The target was a choice-of-anchor D domain-containing protein from Flavobacterium, and the binder was a nanobody (VHH).

Target sequence: MVQSGFVSLPFTEDDSTTIEDVTSLTISNYGTTALTVSVNGVPRTVPAFNADIGVPFGSFNIPGDGTATAKLEIKFAFVGGTGNAILDYRKLIHPLNC

Starting nanobody: EVQLVESGGGLVKPGGSLRLSCAASGFTISGYYLAWFRQAPGKEREFVSAIDGLGDTFYADSVKGRFTISRDNAKNSLYLQMNSLRAEDTAVYYCAAAEPIEGSLRRQEYWDYWGQGTLVTVSS

The target site lay mostly on strands, taking in V7, L9, F11, D15 to E20, K71, E73, K75, Y89 and K91, while loops added E13, D14, N40 and G41. Numbering is sequential along each chain and follows no antibody scheme. All structures and outcomes were computed, and none was measured in an assay. Each variant changed one residue of the working design, the best nanobody up to that point.

## Variant 1: D52S

With D52S applied in CDR2, predicted binding was enhanced. The starting nanobody had no reliable placement on the target, whereas this variant docked with S52 hydrogen-bonded to target E73. Replacing a carboxylate with a hydroxyl probably turned a repulsion into a favorable contact. D52S entered the working design.

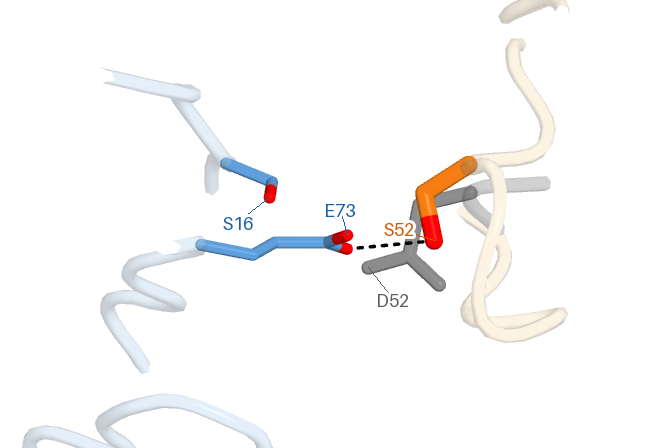
D52S near target S16 and E73, with the old side chain gray, the new one orange and target residues blue. Only one of the repeated predictions is pictured each time, with dashes for its possible hydrogen bonds; some don't hold up in repeat predictions, and the text doesn't count them.

## Variant 2: E102W

Against the working design, E102W in CDR3 lost heavily on predicted binding. E102 had hydrogen-bonded to target Y89 and paired backbone to backbone with target T18. With tryptophan no credible complex formed, perhaps because the large ring crowded the loop away from the strand. The change was dropped.

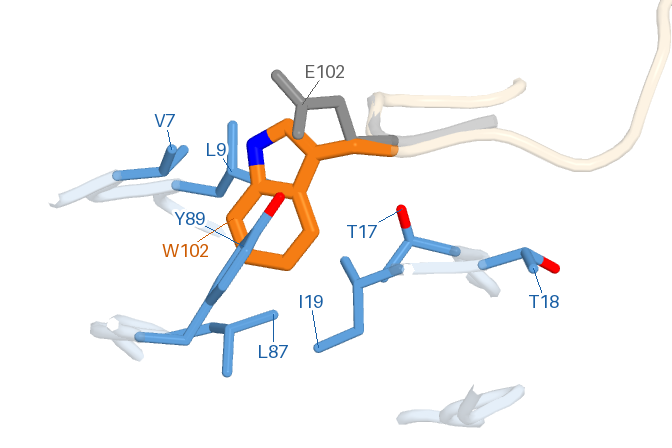
E102W laid onto the working design's pose, with target V7, L9, T17, T18, I19 and Y89.

## Variant 3: E102Y

In the E102Y variant, modelled recognition of the target was far poorer than in the working design. The placement again became uncertain, leaving no support for the bonds to target T18 and Y89. Tyrosine can hydrogen-bond, but its aromatic bulk seemed a poor fit here. E102 stayed.

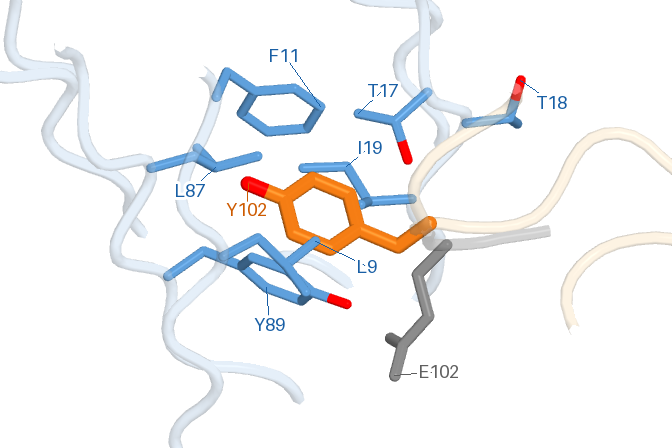
E102Y laid onto the working design's pose, with target L9, F11, T17, T18, I19 and Y89.

## Variant 4: L54Y

With L54Y applied in CDR2, predicted binding was sharply reduced. Leucine had rested against target N40 and E73, while the tyrosine variant found no dependable position. The longer, rigid side chain may not have fitted against that surface. L54 was kept.

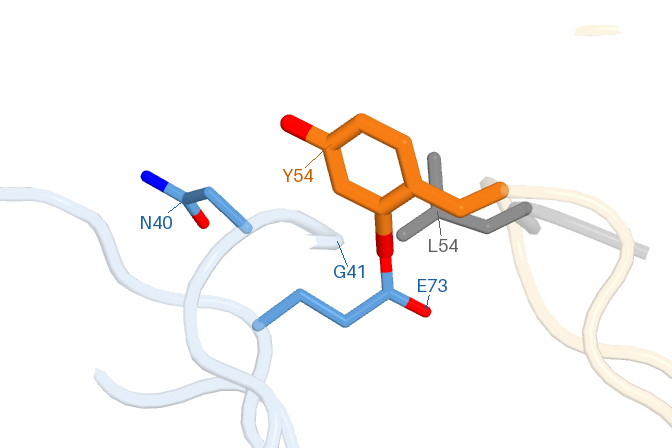
L54Y beside target N40, G41 and E73.

## Variant 5: S104D

Against the working design, S104D in CDR3 lost by a wide margin on computed binding. Serine had hydrogen-bonded to target D15, and with aspartate the docking became unreliable. Two neighboring carboxylates would be expected to repel, though the change in shape could also have mattered. The variant was set aside.

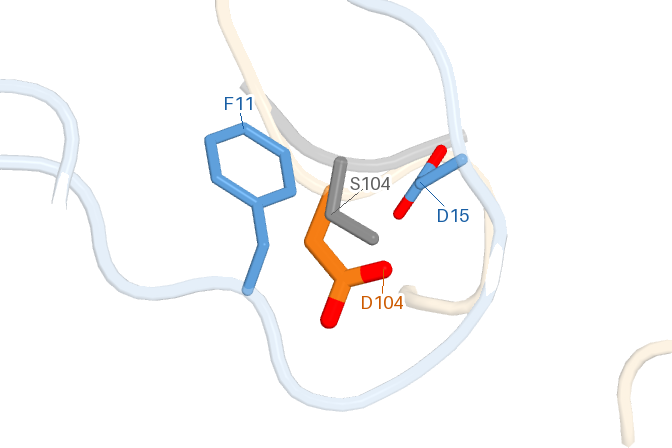
S104D overlaid on the working design's pose, near target F11 and D15.

## Variant 6: S104R

In the S104R variant, predicted recognition was much poorer than in the working design. Arginine could in principle have replaced serine's hydrogen bond to target D15 with a salt bridge, yet no convincing complex emerged. This suggested that fit mattered more than charge. S104 remained.

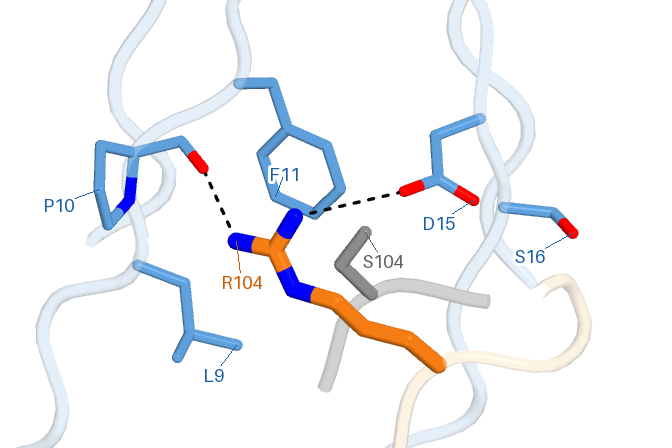
R in place of S104, with target L9, P10, F11, D15 and S16.

## Variant 7: R106K

With R106K applied in CDR3, modelled binding fell steeply. Arginine had lain against target E13, formed a salt bridge with it and hydrogen-bonded to the backbone of target D14. Lysine preserved the charge but gave no trustworthy placement, so the reach and multiple donors of the guanidinium group probably mattered. R106 was retained.

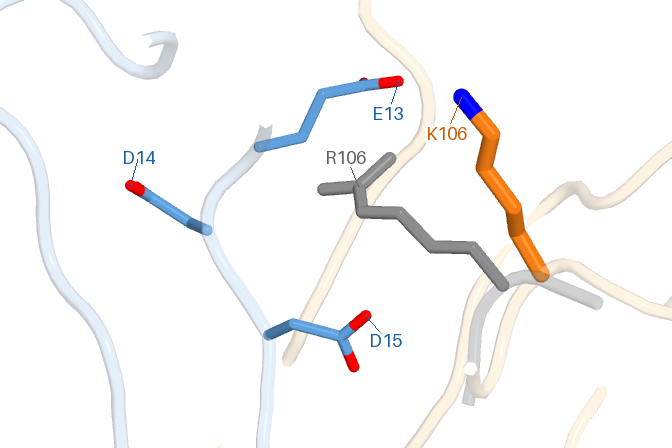
R106K overlaid on the working design's pose, near target E13, D14 and D15.

## Variant 8: S104N

Against the working design, S104N lost badly on predicted binding. The arrangement that had linked serine to target D15 gave way to an uncertain one. Even a neutral hydrogen-bonding amide was apparently too large or wrongly shaped, and the change was discarded.

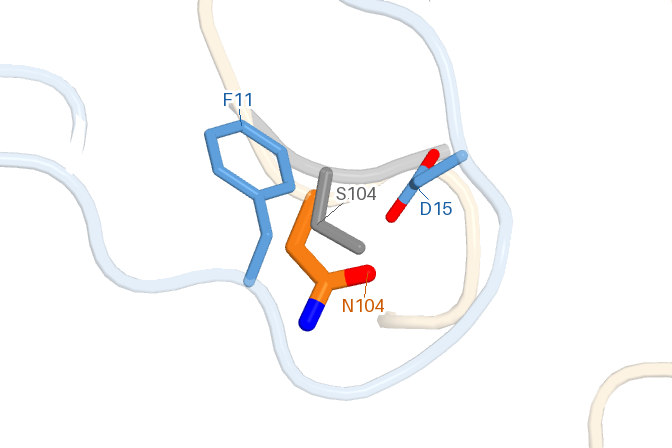
S104N laid onto the working design's pose, beside target F11 and D15.

## Variant 9: R106N

In the R106N variant, computed recognition was far below that of the working design, and the nanobody could not be placed reliably. Short, neutral asparagine could not reproduce the salt bridge to target E13 and probably could not reach the target D14 backbone. Arginine stayed.

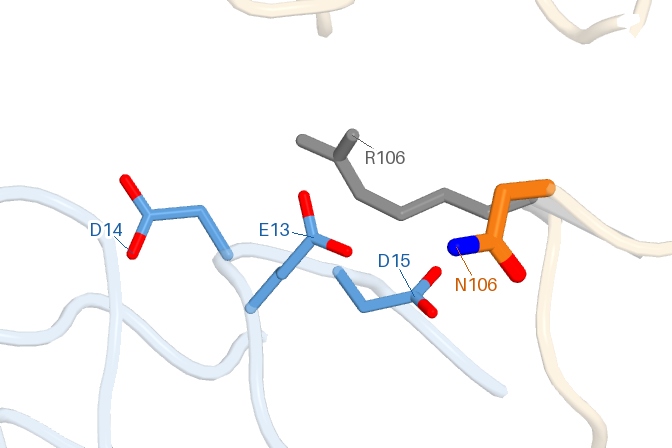
R106N laid onto the working design's pose, beside target E13, D14 and D15.

## Variant 10: S104K

With S104K applied, predicted binding was greatly reduced. Serine's hydrogen bond to target D15 was given up, and no well-defined interface took its place. As with arginine, a complementary charge did not seem to offset a long side chain. The working design was unchanged.

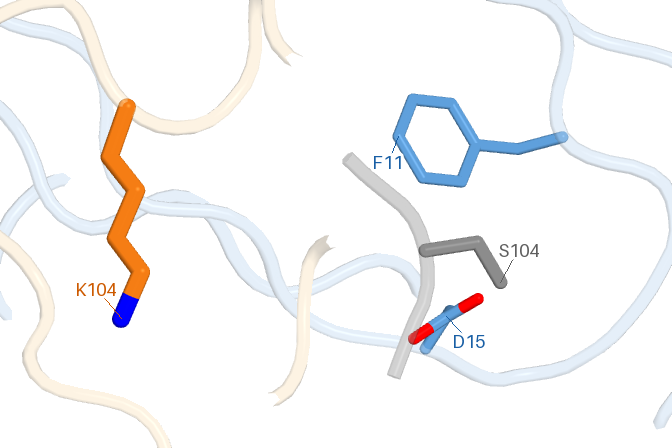
S104K overlaid on the working design's pose, with target F11 and D15.

## Variant 11: L105G

Against the working design, L105G in CDR3 lost heavily on modelled binding. Leucine had packed against target S16 while its backbone hydrogen-bonded to target D15. Glycine removed the packing surface and probably loosened the loop, either of which could explain why the docking became uncertain. L105 was kept.

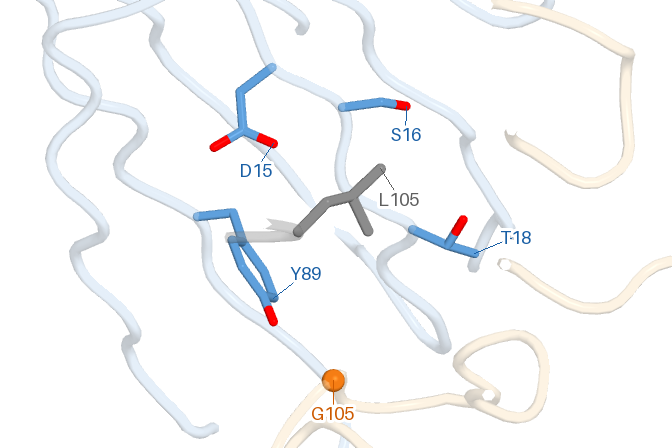
L105G overlaid on the working design's pose, with target D15, S16, T18 and Y89.

## Variant 12: G103L

In the G103L variant, predicted recognition was much poorer than in the working design. This CDR3 glycine had made a backbone hydrogen bond to target T17, and leucine left no credible complex. The close approach may have required glycine's small size or its backbone freedom. The change was dropped.

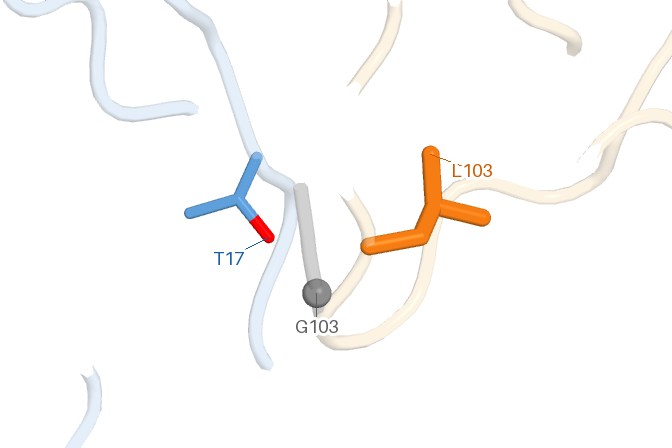
G103L next to target T17.

## Variant 13: D56T

With D56T applied in CDR2, computed binding dropped sharply. Aspartate had packed against target K75 and formed a salt bridge with it, while sitting near the like charge of target E73. Threonine yielded no dependable placement, suggesting that the lysine contact was worth more than relief from the repulsion. D56 remained.

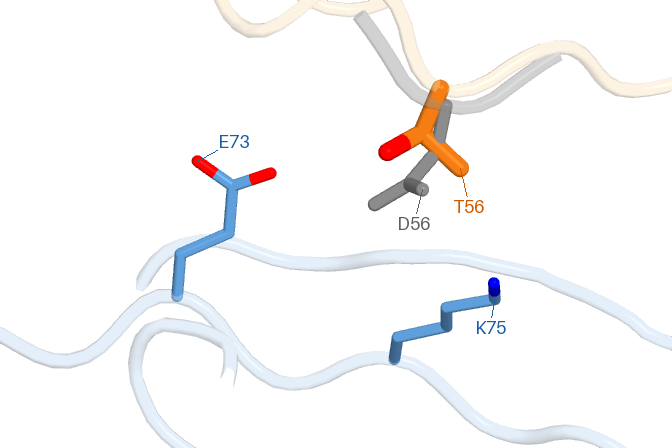
D56T laid onto the working design's pose, near target E73 and K75.

## Variant 14: D56Y

Against the working design, D56Y lost on predicted binding, though less severely than D56T. Tyrosine gave up the salt bridge but still lay against target K75. Its broad ring may have compensated in part, in a way threonine could not. The change was not carried forward.

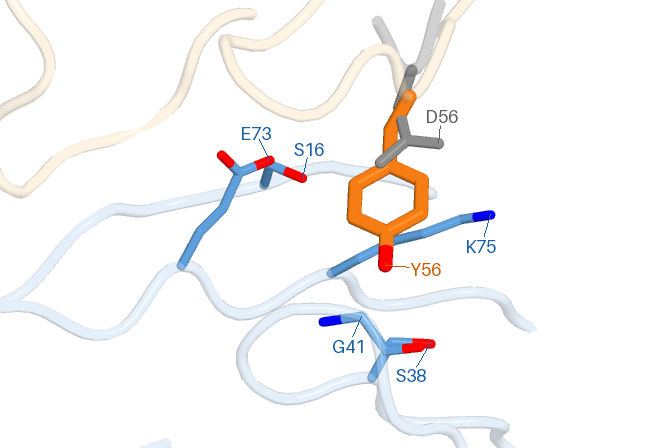
D56Y among target S16, S38, G41, E73 and K75.

## Variant 15: F58R

In the F58R variant, modelled recognition was far poorer than in the working design. The CDR2 phenylalanine had covered target D14, D15, S16 and K75, and with arginine the nanobody's position became uncertain. Despite its acidic residues, this patch appeared to prefer a flat ring, and target K75 may also have repelled the new charge. F58 stayed.

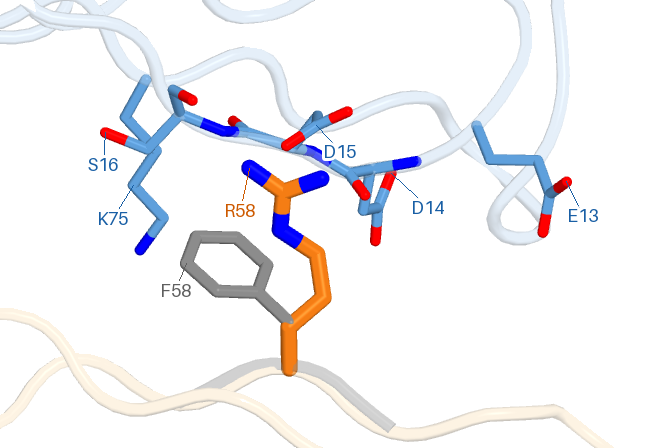
F58R overlaid on the working design's pose, with target E13, D14, D15, S16 and K75.

## Variant 16: P100S

With P100S applied in CDR3, predicted binding was greatly enhanced. Serine rested on target T18 as proline had, and the differences appeared elsewhere. Nanobody Y33 in CDR1 gained packing and a hydrogen bond with target S16. Meanwhile, nanobody E102 lost its backbone pairing with target T18, and framework D61 came near the like charge of target E13. Removing proline's constraint may have let the loops settle into a better overall fit. P100S joined D52S in the working design.

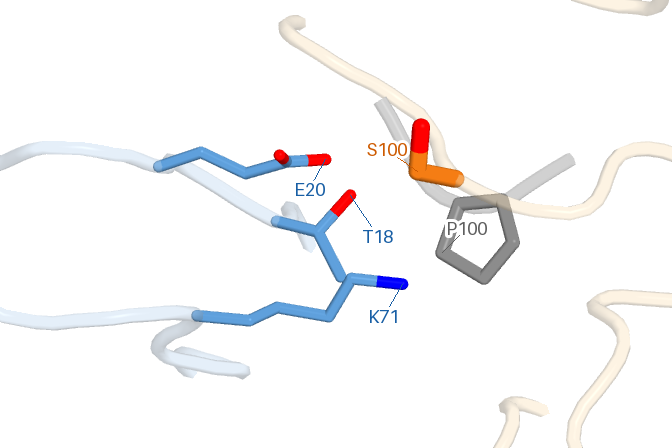
P100S near target T18, E20 and K71.

## Variant 17: S104V

Against the updated working design, S104V lost by a wide margin on predicted binding. Valine traded the hydrogen bond to target D15 for packing against target F11, and nanobody L105 gained packing with target D15. These contacts apparently could not replace a small, well-placed hydroxyl. S104 was retained.

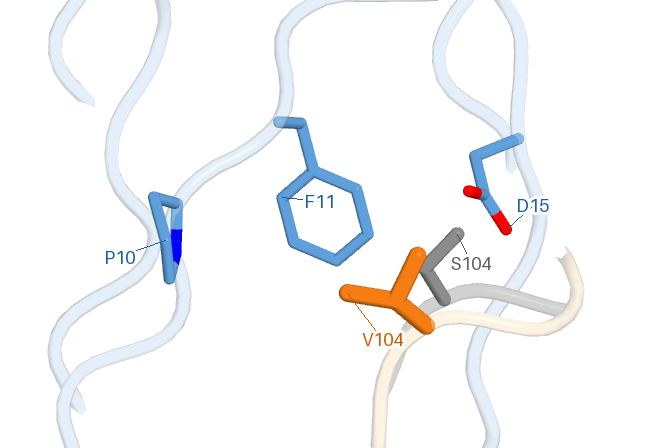
S104V beside target P10, F11 and D15.

## Variant 18: E102S

In the E102S variant, predicted recognition was about equal to that of the working design. There, glutamate had a hydrogen bond to target Y89 and a salt bridge with target K91, whereas serine hydrogen-bonded to the target T18 backbone. The charge thus seemed dispensable, at least alongside P100S, which fitted the idea that bulk had hurt the aromatic variants. With no clear gain, E102 stayed.

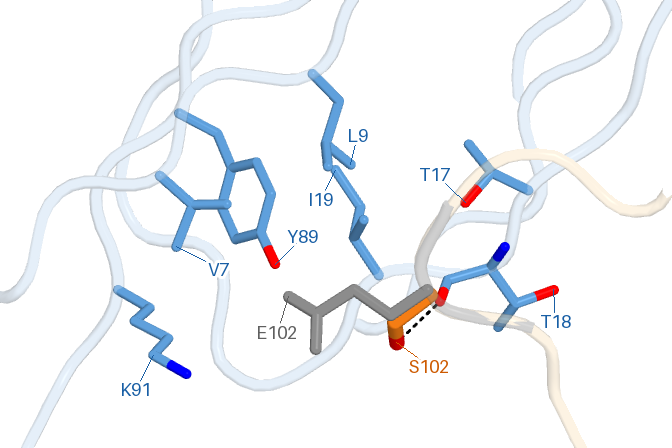
E102S among target V7, L9, T17, T18, I19, Y89 and K91.

## The resulting design

The best design overall carried D52S and P100S. Its predicted binding was far better than that of the starting nanobody, and its interface was modelled with moderate confidence.

Final nanobody: EVQLVESGGGLVKPGGSLRLSCAASGFTISGYYLAWFRQAPGKEREFVSAISGLGDTFYADSVKGRFTISRDNAKNSLYLQMNSLRAEDTAVYYCAAAESIEGSLRRQEYWDYWGQGTLVTVSS

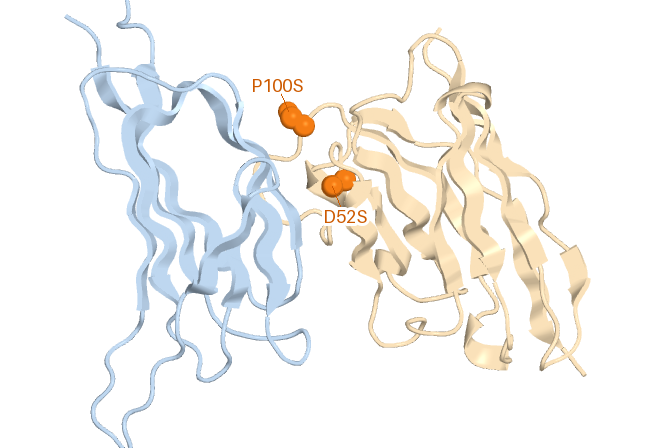
The whole final complex, with the target pale blue, the nanobody pale orange and the side chains from D52S and P100S as orange spheres.

## What the target wanted from a binder

The predictions favored a CDR3 lying close along target E13 to T18, with backbone hydrogen bonds from nanobody I101, G103 and L105. In that loop they preferred serine over proline at 100, glycine at 103, a small hydroxyl at 104 for target D15, leucine at 105 against target S16, and arginine at 106 for target E13 and D14. Position 102 accepted either glutamate or serine.

In CDR2, they favored a neutral hydrogen-bond donor at 52 facing target E73, leucine at 54 against target N40 and E73, an acid at 56 for target K75, and an aromatic ring at 58 over target D14 to S16. Nanobody Y33 also contacted target S16, T17 and E73, but was never varied.

The predictions argued against aspartate at nanobody position 52, aromatic bulk at 54 or 102, larger side chains at 103 or 104, and loss of the side chain at 105 or the acid at 56. Although much of the site was acidic, positive charge alone was not enough: arginine at 58 or 104 and lysine at 104 or 106 were all strongly disfavored, suggesting that shape and hydrogen-bond geometry came first.